The surface at issue is a patch on a bacterial protein of the TfoX/Sxy family, built from neighbouring strands and the loops beside them. It mixes greasy and aromatic side chains with many charged ones, mostly positive, and offers exposed strand backbone. The binder is a nanobody that covers this patch with all three of its CDR loops. All structures and binding effects described here were computed; none was measured.

Target sequence: MDTAERYATVVKALRRSRGVTTDAKGGFGTGALKTNDRIFAMLASGDRFVVKLPRSRVDALVDAGEGERYDPRHDGRLMKEWLVVGSRDGARWLALAKEALQFVRG

Starting nanobody: EVQLLESGGGLVQPGGSLRLSCAASGRLSDLLSVAWFRQAPGKERELVSEIFDDGDTNYADSVKGRFTISRDNSKNTLYLQMNSLKPEDTAVYYCNAGREAGGRRYDYWGQGTLVTVSS

The two are predicted to dock like this:
């Protein structure tokens, strides 16, 4: 299963959750996942699956070797509350996306 | 599909202030971030500041404490408040918006507004 298909599976699982929206303009499963008009998960440039998590959680996951901090422009400016997920496991992606949904939802 | 138009540039003395605006059309709600870049003559375009959909901000080290990025969603407009301007801030300033989708980044650029800081 390629990266785009894996992400689309996450979108399919979450699109019916309360308050979750996604843009399908470029095809189903391509747009960022949003709640309250804020992005919590997306498939970013370079096929990076990124999720928005509290800084302490990002720190812990990076320290555990489960991802790296997100650099949106590939210019060395690292985001503190965005994790690039290291795993290629769709179940792990969904779990982290659910965690991100809870964080951004408040 | 997103169009960006900058305004507010001009000539100002060192230590002065200017406020840049970027009027946007299209669907800003689909964008992770919007940013100001600048390009001085003979130099590469550089990121000045960026504001994300959650209000998080970034600034180049050279402008921290002097420049403030903000946006007004009701007016679909982005701002850059530039205080304590220096001759080194002289550049064409560009509004940029980036959309991340499908493993790709799509960039939208305005035409730029000139800022000249000179005594």
């Amino acid at each position: 299963m390629d990266t785009a298909e894996r992400y689309a599976t996450v979108v399919k699982a979450l699109r019916r959750s309360r308050g979750v929206t996604t843009d399908a303009k470029g095809g189903f499963g391509t747009g960022a996942l949003k709640t309250n008009d804020r992005i919590f998960a997306m498939l970013a440039s370079g096929d990076r699956f990124v999720v928005k998590l509290p800084r302490s959680r990002v720190d812990a996951l990076v320290d555990a070797g489960e991802g790296e901090r997100y650099d949106p422009r590939h210019d060395g400016r690292l985001m503190k509350e965005w994790l690039v997920v290291g795993s290629r496991d769709g179940a792990r992606w969904l779990a982290l996306a659910k965690e991100a949904l809870q964080f951004v939802r408040g | 599909e997103v169009q960006l138009l900058e305004s507010g540039g001009g000539l100002v003395q060192p230590g002065g202030s200017l406020r840049l605006s970027c009027a946007a059309s299209g669907r800003l709600s689909d964008l992770l971030s919007v940013a100001w870049f600048r390009q001085a003559p003979g130099k590469e375009r550089e990121l000045v500041s960026e504001i994300f959909d959650d209000g998080d901000t970034n600034y180049a080290d050279s402008v921290k404490g002097r420049f403030t990025i903000s946006r007004d969603n009701s007016k679909n407009t982005l701002y850059l408040q530039m205080n304590s301007l220096k001759p080194e801030d002289t550049a064409v300033y560009y509004c940029n918006a980036g959309r991340e989708a499908g493993g790709r980044r799509y960039d939208y650029w305005g035409q730029g507004t000139l800022v000249t800081v000179s005594s």

Numbering simply counts along each chain, not by an antibody scheme. In the starting model, the binder's L32 in CDR1 sat against the target's M42, Y70 and W82. In CDR2, E50 paired with R73 and D54 with K52. In CDR3, E100 reached S45 and Y70, while G102 and G103 bonded backbone to backbone with the target's T30, L43 and G46. This was the first baseline. Each candidate was compared with the baseline of its moment and replaced it only if predicted to bind better.

## Candidate 1: E100L/R104Y

Both replacements were in CDR3. The binder's E100 lay against M42 and A44 and hydrogen-bonded to Y70 and the backbone of S45; R104 only grazed A44 and S45. Predicted affinity fell sharply, and the baseline stayed. Neither new side chain could be placed reliably. Leucine cannot make glutamate's hydrogen bonds, which may be part of the reason, though the two changes were not separated.

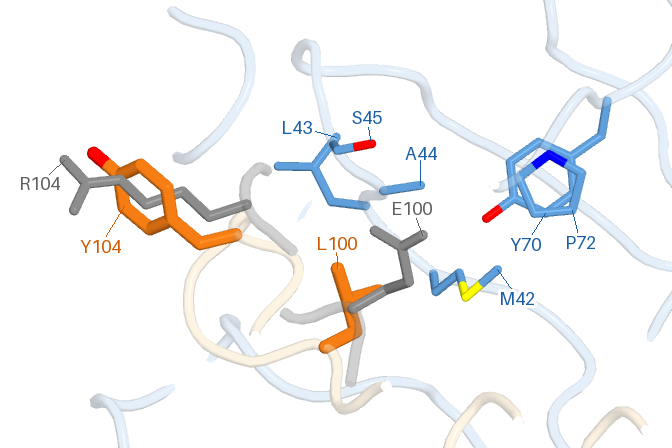
E100L/R104Y, with the old side chains gray, the new ones orange, and the target's M42, L43, A44, S45, Y70 and P72 blue. Each close-up shows one of several predicted models, with close polar atoms joined by dashes; the text counts only contacts that most of the models share.

## Candidate 2: R27E/D56I

R27 in CDR1 and D56 in CDR2 had no steady contact with the target. The pair was nonetheless predicted to impair binding severely, so the baseline was kept. The model gave no dependable position for either new residue, and the contacts do not explain the drop.

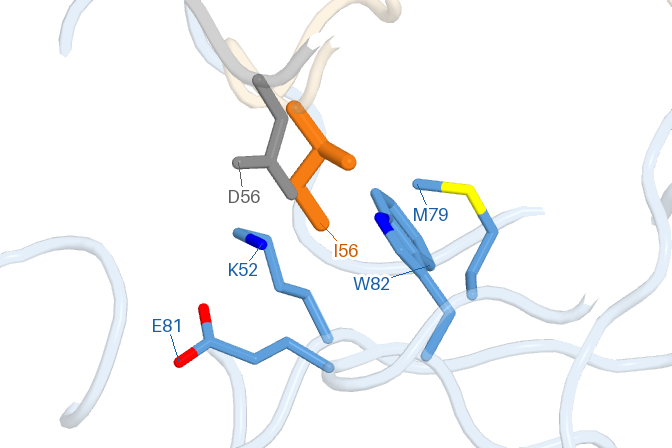
D56I, with the target's K52, M79, E81 and W82.

## Candidate 3: L32I/G103R

L32 in CDR1 sat on M42, Y70 and W82. G103 in CDR3 shared backbone hydrogen bonds with L43 and G46. With both replaced, predicted affinity dropped a long way; the baseline held. I32 kept all three of its neighbours, and R103 gained a salt bridge to the target's D47, but the backbone bonds of G103 disappeared, as did the one between G102 and T30. A long side chain may not fit where glycine let the backbones meet.

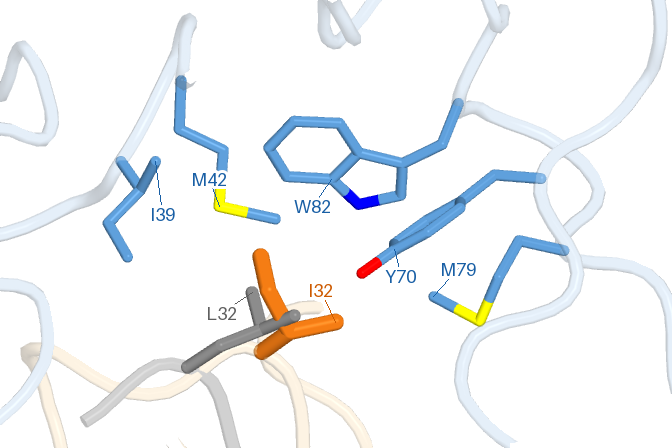
L32I, with the target's I39, M42, Y70, M79 and W82.

## Candidate 4: G102H

Here G102 changed alone. Its backbone bonded with that of the target's T30. The replacement was predicted to impair binding greatly, leaving the baseline in place. H102 did rest against T30, but the backbone bond was gone. The likely reason is the bulk of histidine at a close backbone contact.

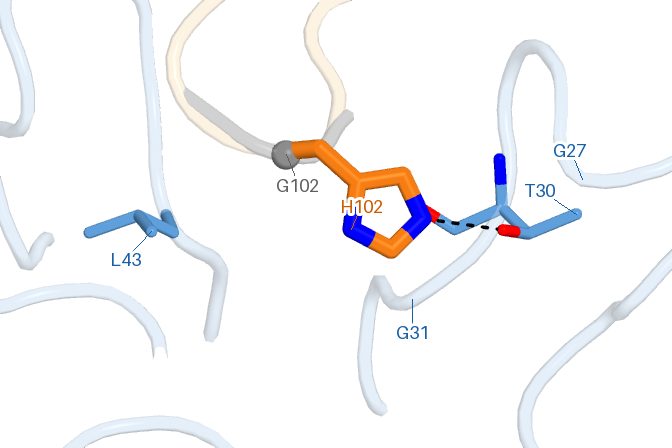
G102H, with the target's G27, T30, G31 and L43.

## Candidate 5: G103E

This candidate returned to G103, with its backbone bonds to L43 and G46, and changed nothing else. A large fall in predicted affinity followed, and the baseline was unchanged. E103 had no trustworthy placement. Glutamate's size, where glycine has no side chain at all, is a plausible cause.

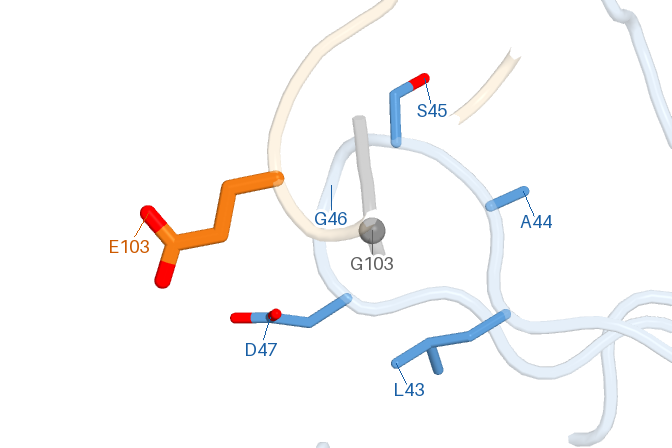
G103E, with the target's L43, A44, S45, G46 and D47.

## Candidate 6: G103P

Proline took the same place, again putting the backbone bonds to L43 and G46 at stake. Predicted affinity fell steeply; the baseline remained. The new residue could not be positioned with confidence. Proline's ring adds bulk and stiffens the backbone, and either could disturb this pairing.

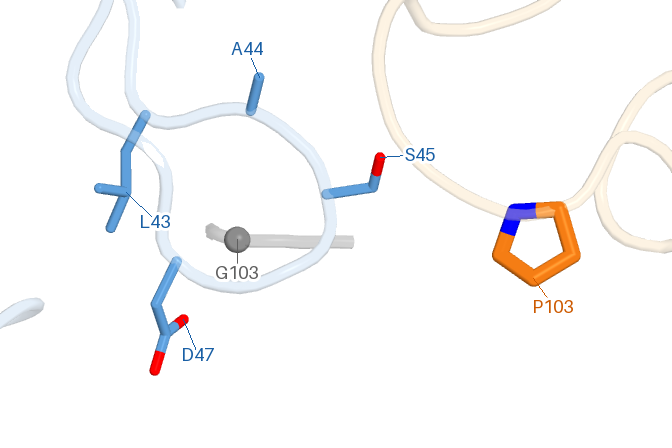
G103P, with the target's L43, A44, S45 and D47.

## Candidate 7: G98L

G98, also in CDR3, had no steady contact with the target. Replacing it with leucine was predicted to improve binding, and this candidate became the new baseline. L98 lay against P72 and R73. Around it, the binder's S33 gained a hydrogen bond to R73, D107 a salt bridge to R73, and E100 a bond to the side chain of S45, while E100 moved off M42. Leucine probably helped by offering a greasy surface to P72 where glycine offered none.

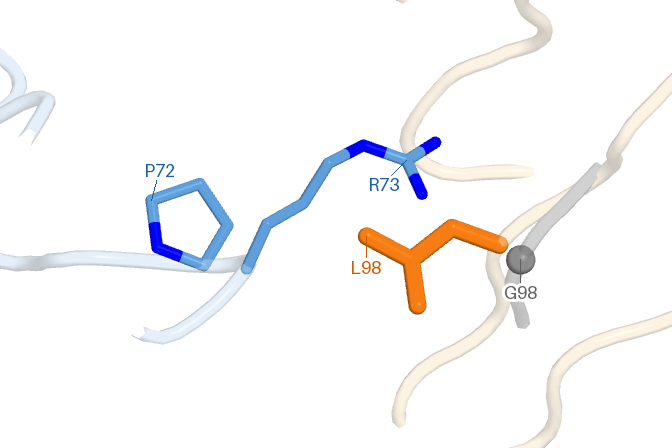
G98L, with the target's P72 and R73.

## Candidate 8: D30Y/R105Y

In the new baseline, D30 in CDR1 formed a salt bridge with the target's K34. R105 in CDR3 hydrogen-bonded to the backbone of P72, despite lying near the like-charged R73. The double replacement was predicted to weaken binding heavily, and the baseline stood. Neither tyrosine had a reliable position. Tyrosine cannot replace the negative charge facing K34, which may have contributed, but the two effects cannot be told apart.

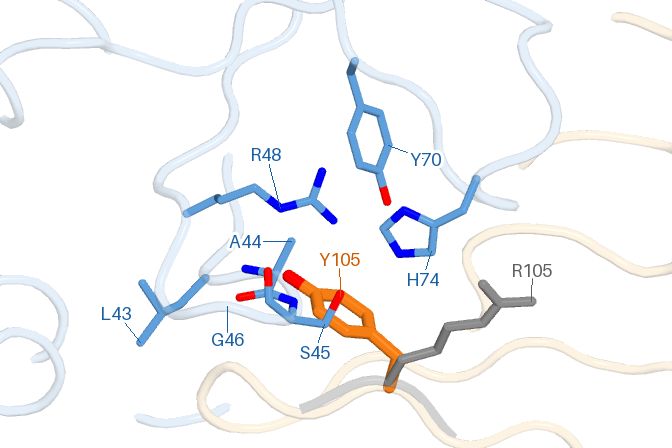
R105Y, with the target's L43, A44, S45, G46, R48, Y70 and H74.

## Candidate 9: Y59R/G103E

Y59 in CDR2 had no steady target contact; G103 still had its backbone bonds to L43 and G46. Predicted affinity went down by a large margin, so the baseline carried on. R59 found no steady partner, E103 merely brushed L43, and the whole binder shifted. S29 lost its backbone bond to K34, D53 its bond to the backbone of I39, and F52 its place against P72. The bulk of E103 is again a reasonable suspect, since G103E alone had also lowered predicted affinity on the earlier baseline.

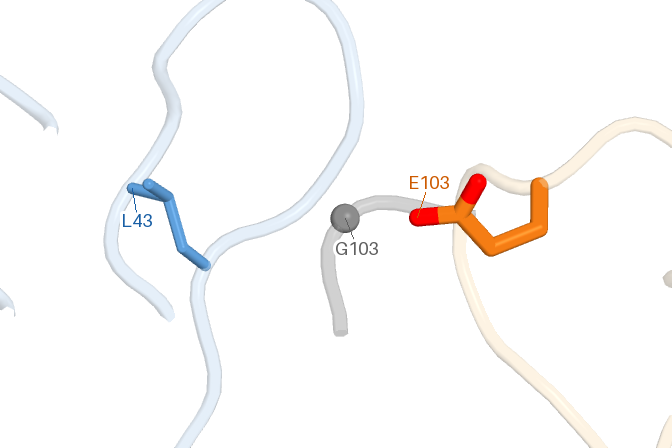
G103E in the Y59R/G103E candidate, with the target's L43.

## Candidate 10: G103M

Methionine, uncharged and flexible, now replaced G103 and its backbone bonds to L43 and G46. The prediction was a severe loss of affinity, and the baseline was retained. M103 rested on L43, but the backbone bonds were lost, and D53 no longer lay against I39. Charge is not needed to explain this result; side-chain size alone could account for it.

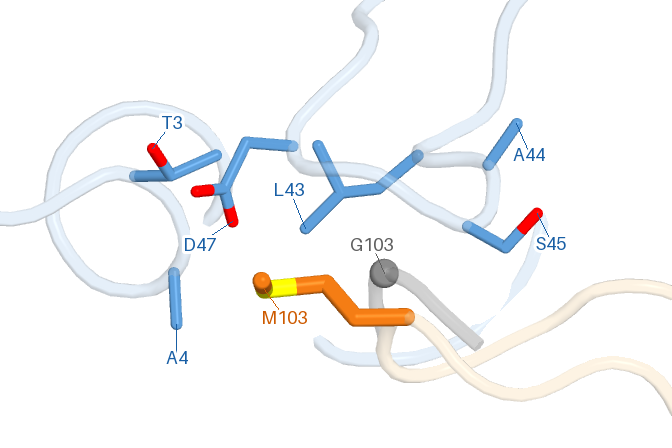
G103M, with the target's T3, A4, L43, A44, S45 and D47.

## Candidate 11: L32M/R99Y

L32 touched M42, Y70 and W82, and R99 in CDR3 formed a salt bridge with the target's D23. Together the replacements were predicted to impair binding badly; the baseline did not move. M32 kept its neighbours and added M79. Y99 turned to G27 and F28, giving up the salt bridge. E50 no longer lay against R73, and the hydrogen bonds of S29 to K34 and D53 to I39 were lost. The missing charge pair may matter, though L32M changed too.

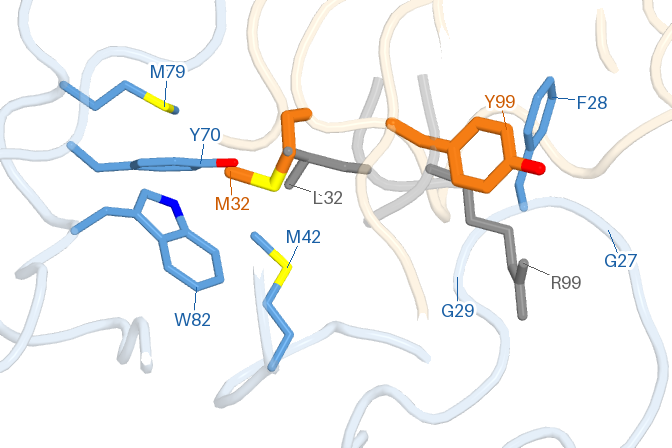
L32M/R99Y, with the target's G27, F28, G29, M42, Y70, M79 and W82.

## Candidate 12: S29G/G102L

S29 in CDR1 made a hydrogen bond to K34 through its own backbone, and G102 paired with the backbone of T30. Predicted affinity fell, and the baseline stayed. G29 preserved the bond to K34. L102 lay against the target's G29 and T30, but its backbone now paired with L43 instead. The salt bridges D30 to K34 and R99 to D23 were both lost. Bulk at position 102 may have displaced the loop.

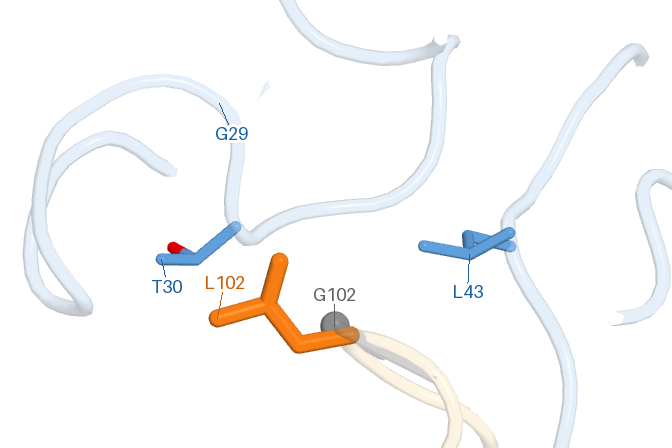
G102L, with the target's G29, T30 and L43.

## Candidate 13: E100Y/A101V

In this baseline, E100 lay against A44 and Y70, hydrogen-bonded to S45 and Y70, and formed a salt bridge with R48. Its neighbour A101 made only slight contact with T30, G31 and L43. The pair was predicted to impair binding, and the baseline was kept. Y100 settled on M42, A44 and S45 and bonded to the backbone of P72; V101 lay against K25 and T30. Tyrosine carries no negative charge to pair with R48, a possible reason for the decline.

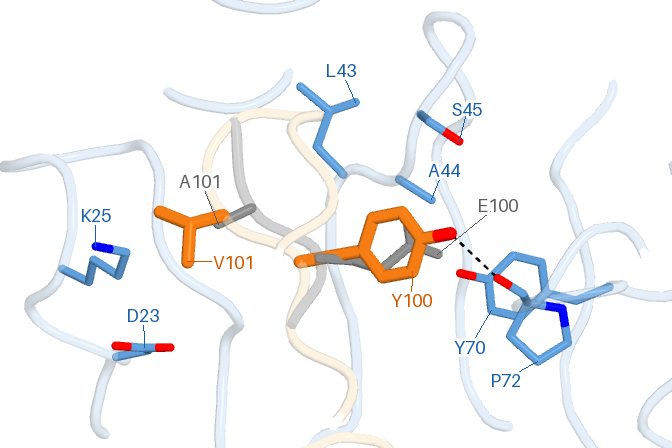
E100Y/A101V, with the target's D23, K25, L43, A44, S45, Y70 and P72.

## Candidate 14: F52W/R99Y

F52 in CDR2 rested on P72 and M79, and R99 held its salt bridge to D23. Once both were replaced, predicted affinity declined; the baseline stood. The binder shifted. W52 lay on R77, L78 and M79, while Y99 touched F28, G29 and I39 and bonded to the backbones of G29 and T30. R27 gained a salt bridge to D37, but E50 left R73 and D53 lost its bond to I39. Losing the charge pair with D23 may have outweighed the new contacts.

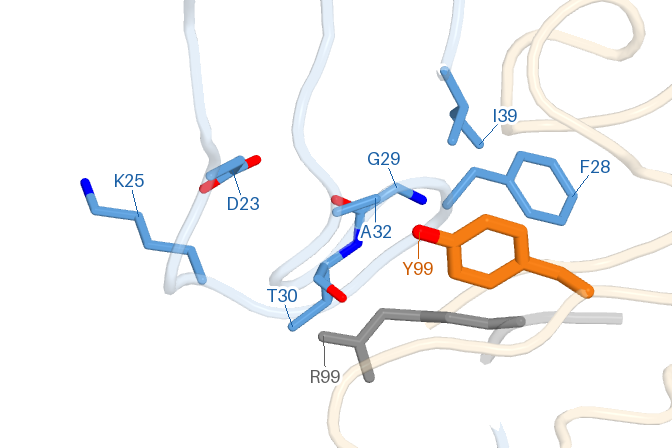
R99Y, with the target's D23, K25, F28, G29, T30, A32 and I39.

## Candidate 15: L32F/D53N

L32 covered M42, Y70 and W82. D53 in CDR2 lay against I39 and bonded to its backbone. This pair was predicted to improve binding and became the new baseline. F32 kept its three neighbours and added P72 and M79; N53 kept its bond to I39 and also reached R38. A larger aromatic ring probably covers this greasy patch better, but the two replacements came together, so the gain cannot be divided between them.

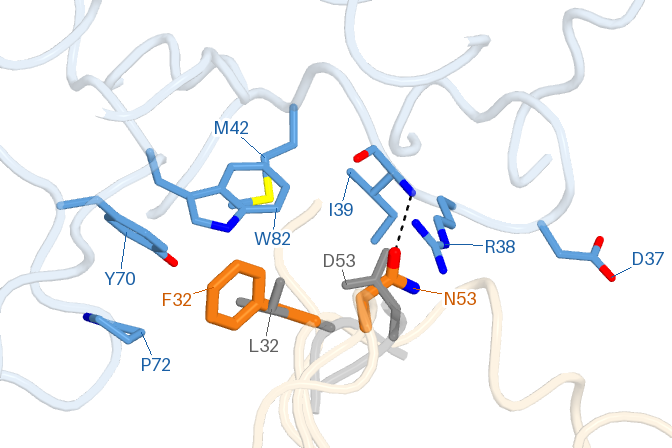
L32F/D53N, with the target's D37, R38, I39, M42, Y70, P72 and W82.

## Candidate 16: N58Y/A101V

N58 in CDR2 lay against the target's R77, and A101 made its slight contact with T30, G31 and L43. Predicted affinity rose, and the baseline passed to this candidate. Y58 stayed on R77, V101 lay against K25 and T30, and E50 added a salt bridge to R77. R99 came close to the like-charged K25. The larger side chains may simply cover more surface, with credit shared between them.

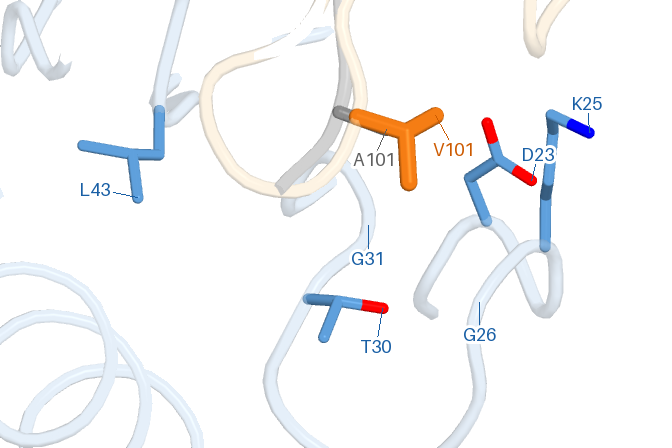
A101V, with the target's D23, K25, G26, T30, G31 and L43.

## Candidate 17: F32V/L98D

F32 spanned M42, Y70, P72, M79 and W82, and L98 covered P72 and R73. Exchanging both was predicted to cost a great deal of affinity, so the baseline remained. V32 reached only M42, D98 touched nothing steadily, and the binder shifted. The likely reason is lost greasy contact, at one position or both.

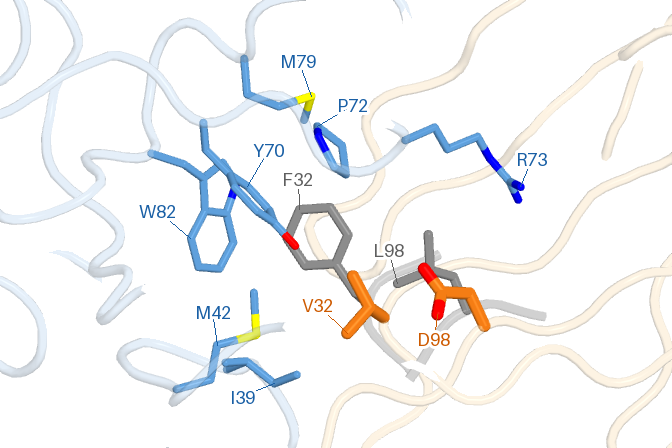
F32V/L98D, with the target's I39, M42, Y70, P72, R73, M79 and W82.

## Candidate 18: A35S

A35, at the edge of CDR1, just grazed R73. Its replacement left predicted affinity about level, and the baseline was not displaced. S35 made a hydrogen bond to R73, but S33 lost the one it had. One bond seems to have been traded for another.

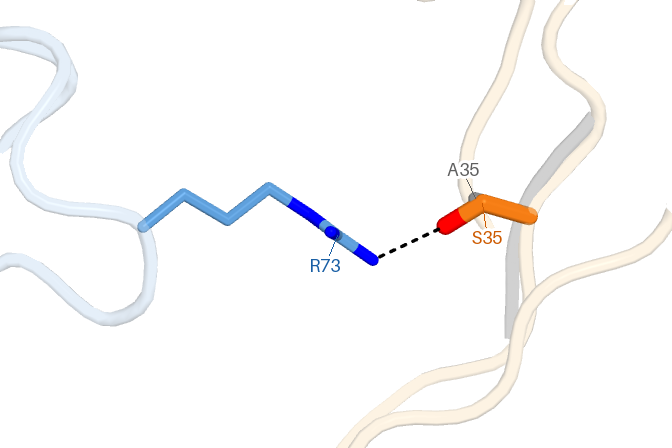
A35S, with the target's R73.

## Candidate 19: F32M/R105E

F32 again lay across M42, Y70, P72, M79 and W82, while R105 bonded to the backbone of P72 near R73. The combined change was predicted to impair binding, and the baseline stayed. M32 lost P72 and M79; E105 formed hydrogen bonds to S45 and H74. Methionine's narrower coverage may have hurt, but R105E could also have contributed.

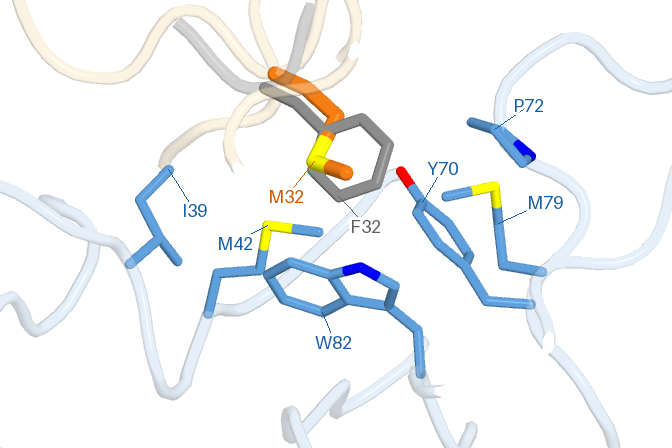
F32M, with the target's I39, M42, Y70, P72, M79 and W82.

## The design that stood at the end

The best design was candidate 16, which carries L32F, D53N, N58Y, G98L and A101V. It is predicted to bind far better than the starting nanobody.

Final nanobody: EVQLLESGGGLVQPGGSLRLSCAASGRLSDLFSVAWFRQAPGKERELVSEIFNDGDTYYADSVKGRFTISRDNSKNTLYLQMNSLKPEDTAVYYCNALREVGGRRYDYWGQGTLVTVSS

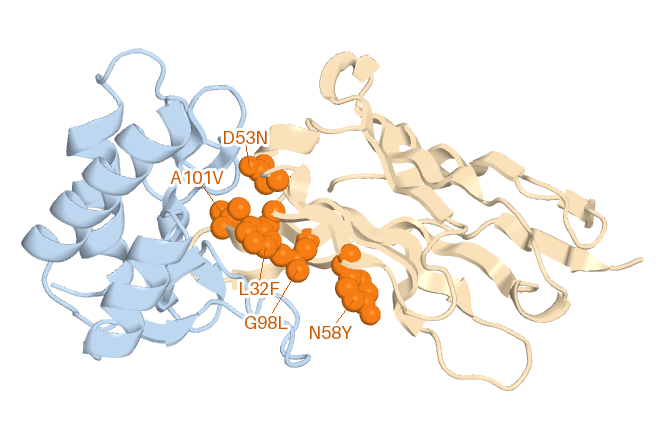
The whole final complex, with the target pale blue, the binder pale orange, and the side chains that differ from the start shown as orange spheres.

## What this target wants from a binder

The predictions favor a broad greasy side chain at position 32, over M42, Y70, P72, M79 and W82. Phenylalanine was in an improving pair, while isoleucine, methionine and valine were all in declining ones, though none was tested alone. Position 98 favors leucine against P72 and R73, the clearest single gain; aspartate there fell, alongside F32V.

Glycine is the safest choice at 103: glutamate, proline and methionine each lowered predicted affinity alone, and arginine did so in a pair. Position 102 looks similar, with histidine falling alone and leucine in a pair. Here the close backbone pairing seems worth more than any added side-chain contact.

Charge should be matched to the surface. Keeping E100 near S45, Y70 and R48, and R99 opposite D23, is favored, since every replacement tried there fell, always in company. E50 facing R73 and R77, and D54 facing K52, look well suited but were never varied. Asparagine at 53 and tyrosine at 58 came with gains that remain shared. Valine at 101 appeared in one gain and one decline, so its own value is open.

What to avoid, then, is bulk at the paired glycines, small or polar groups over the greasy patch, and giving up acids that face the target's lysines and arginines.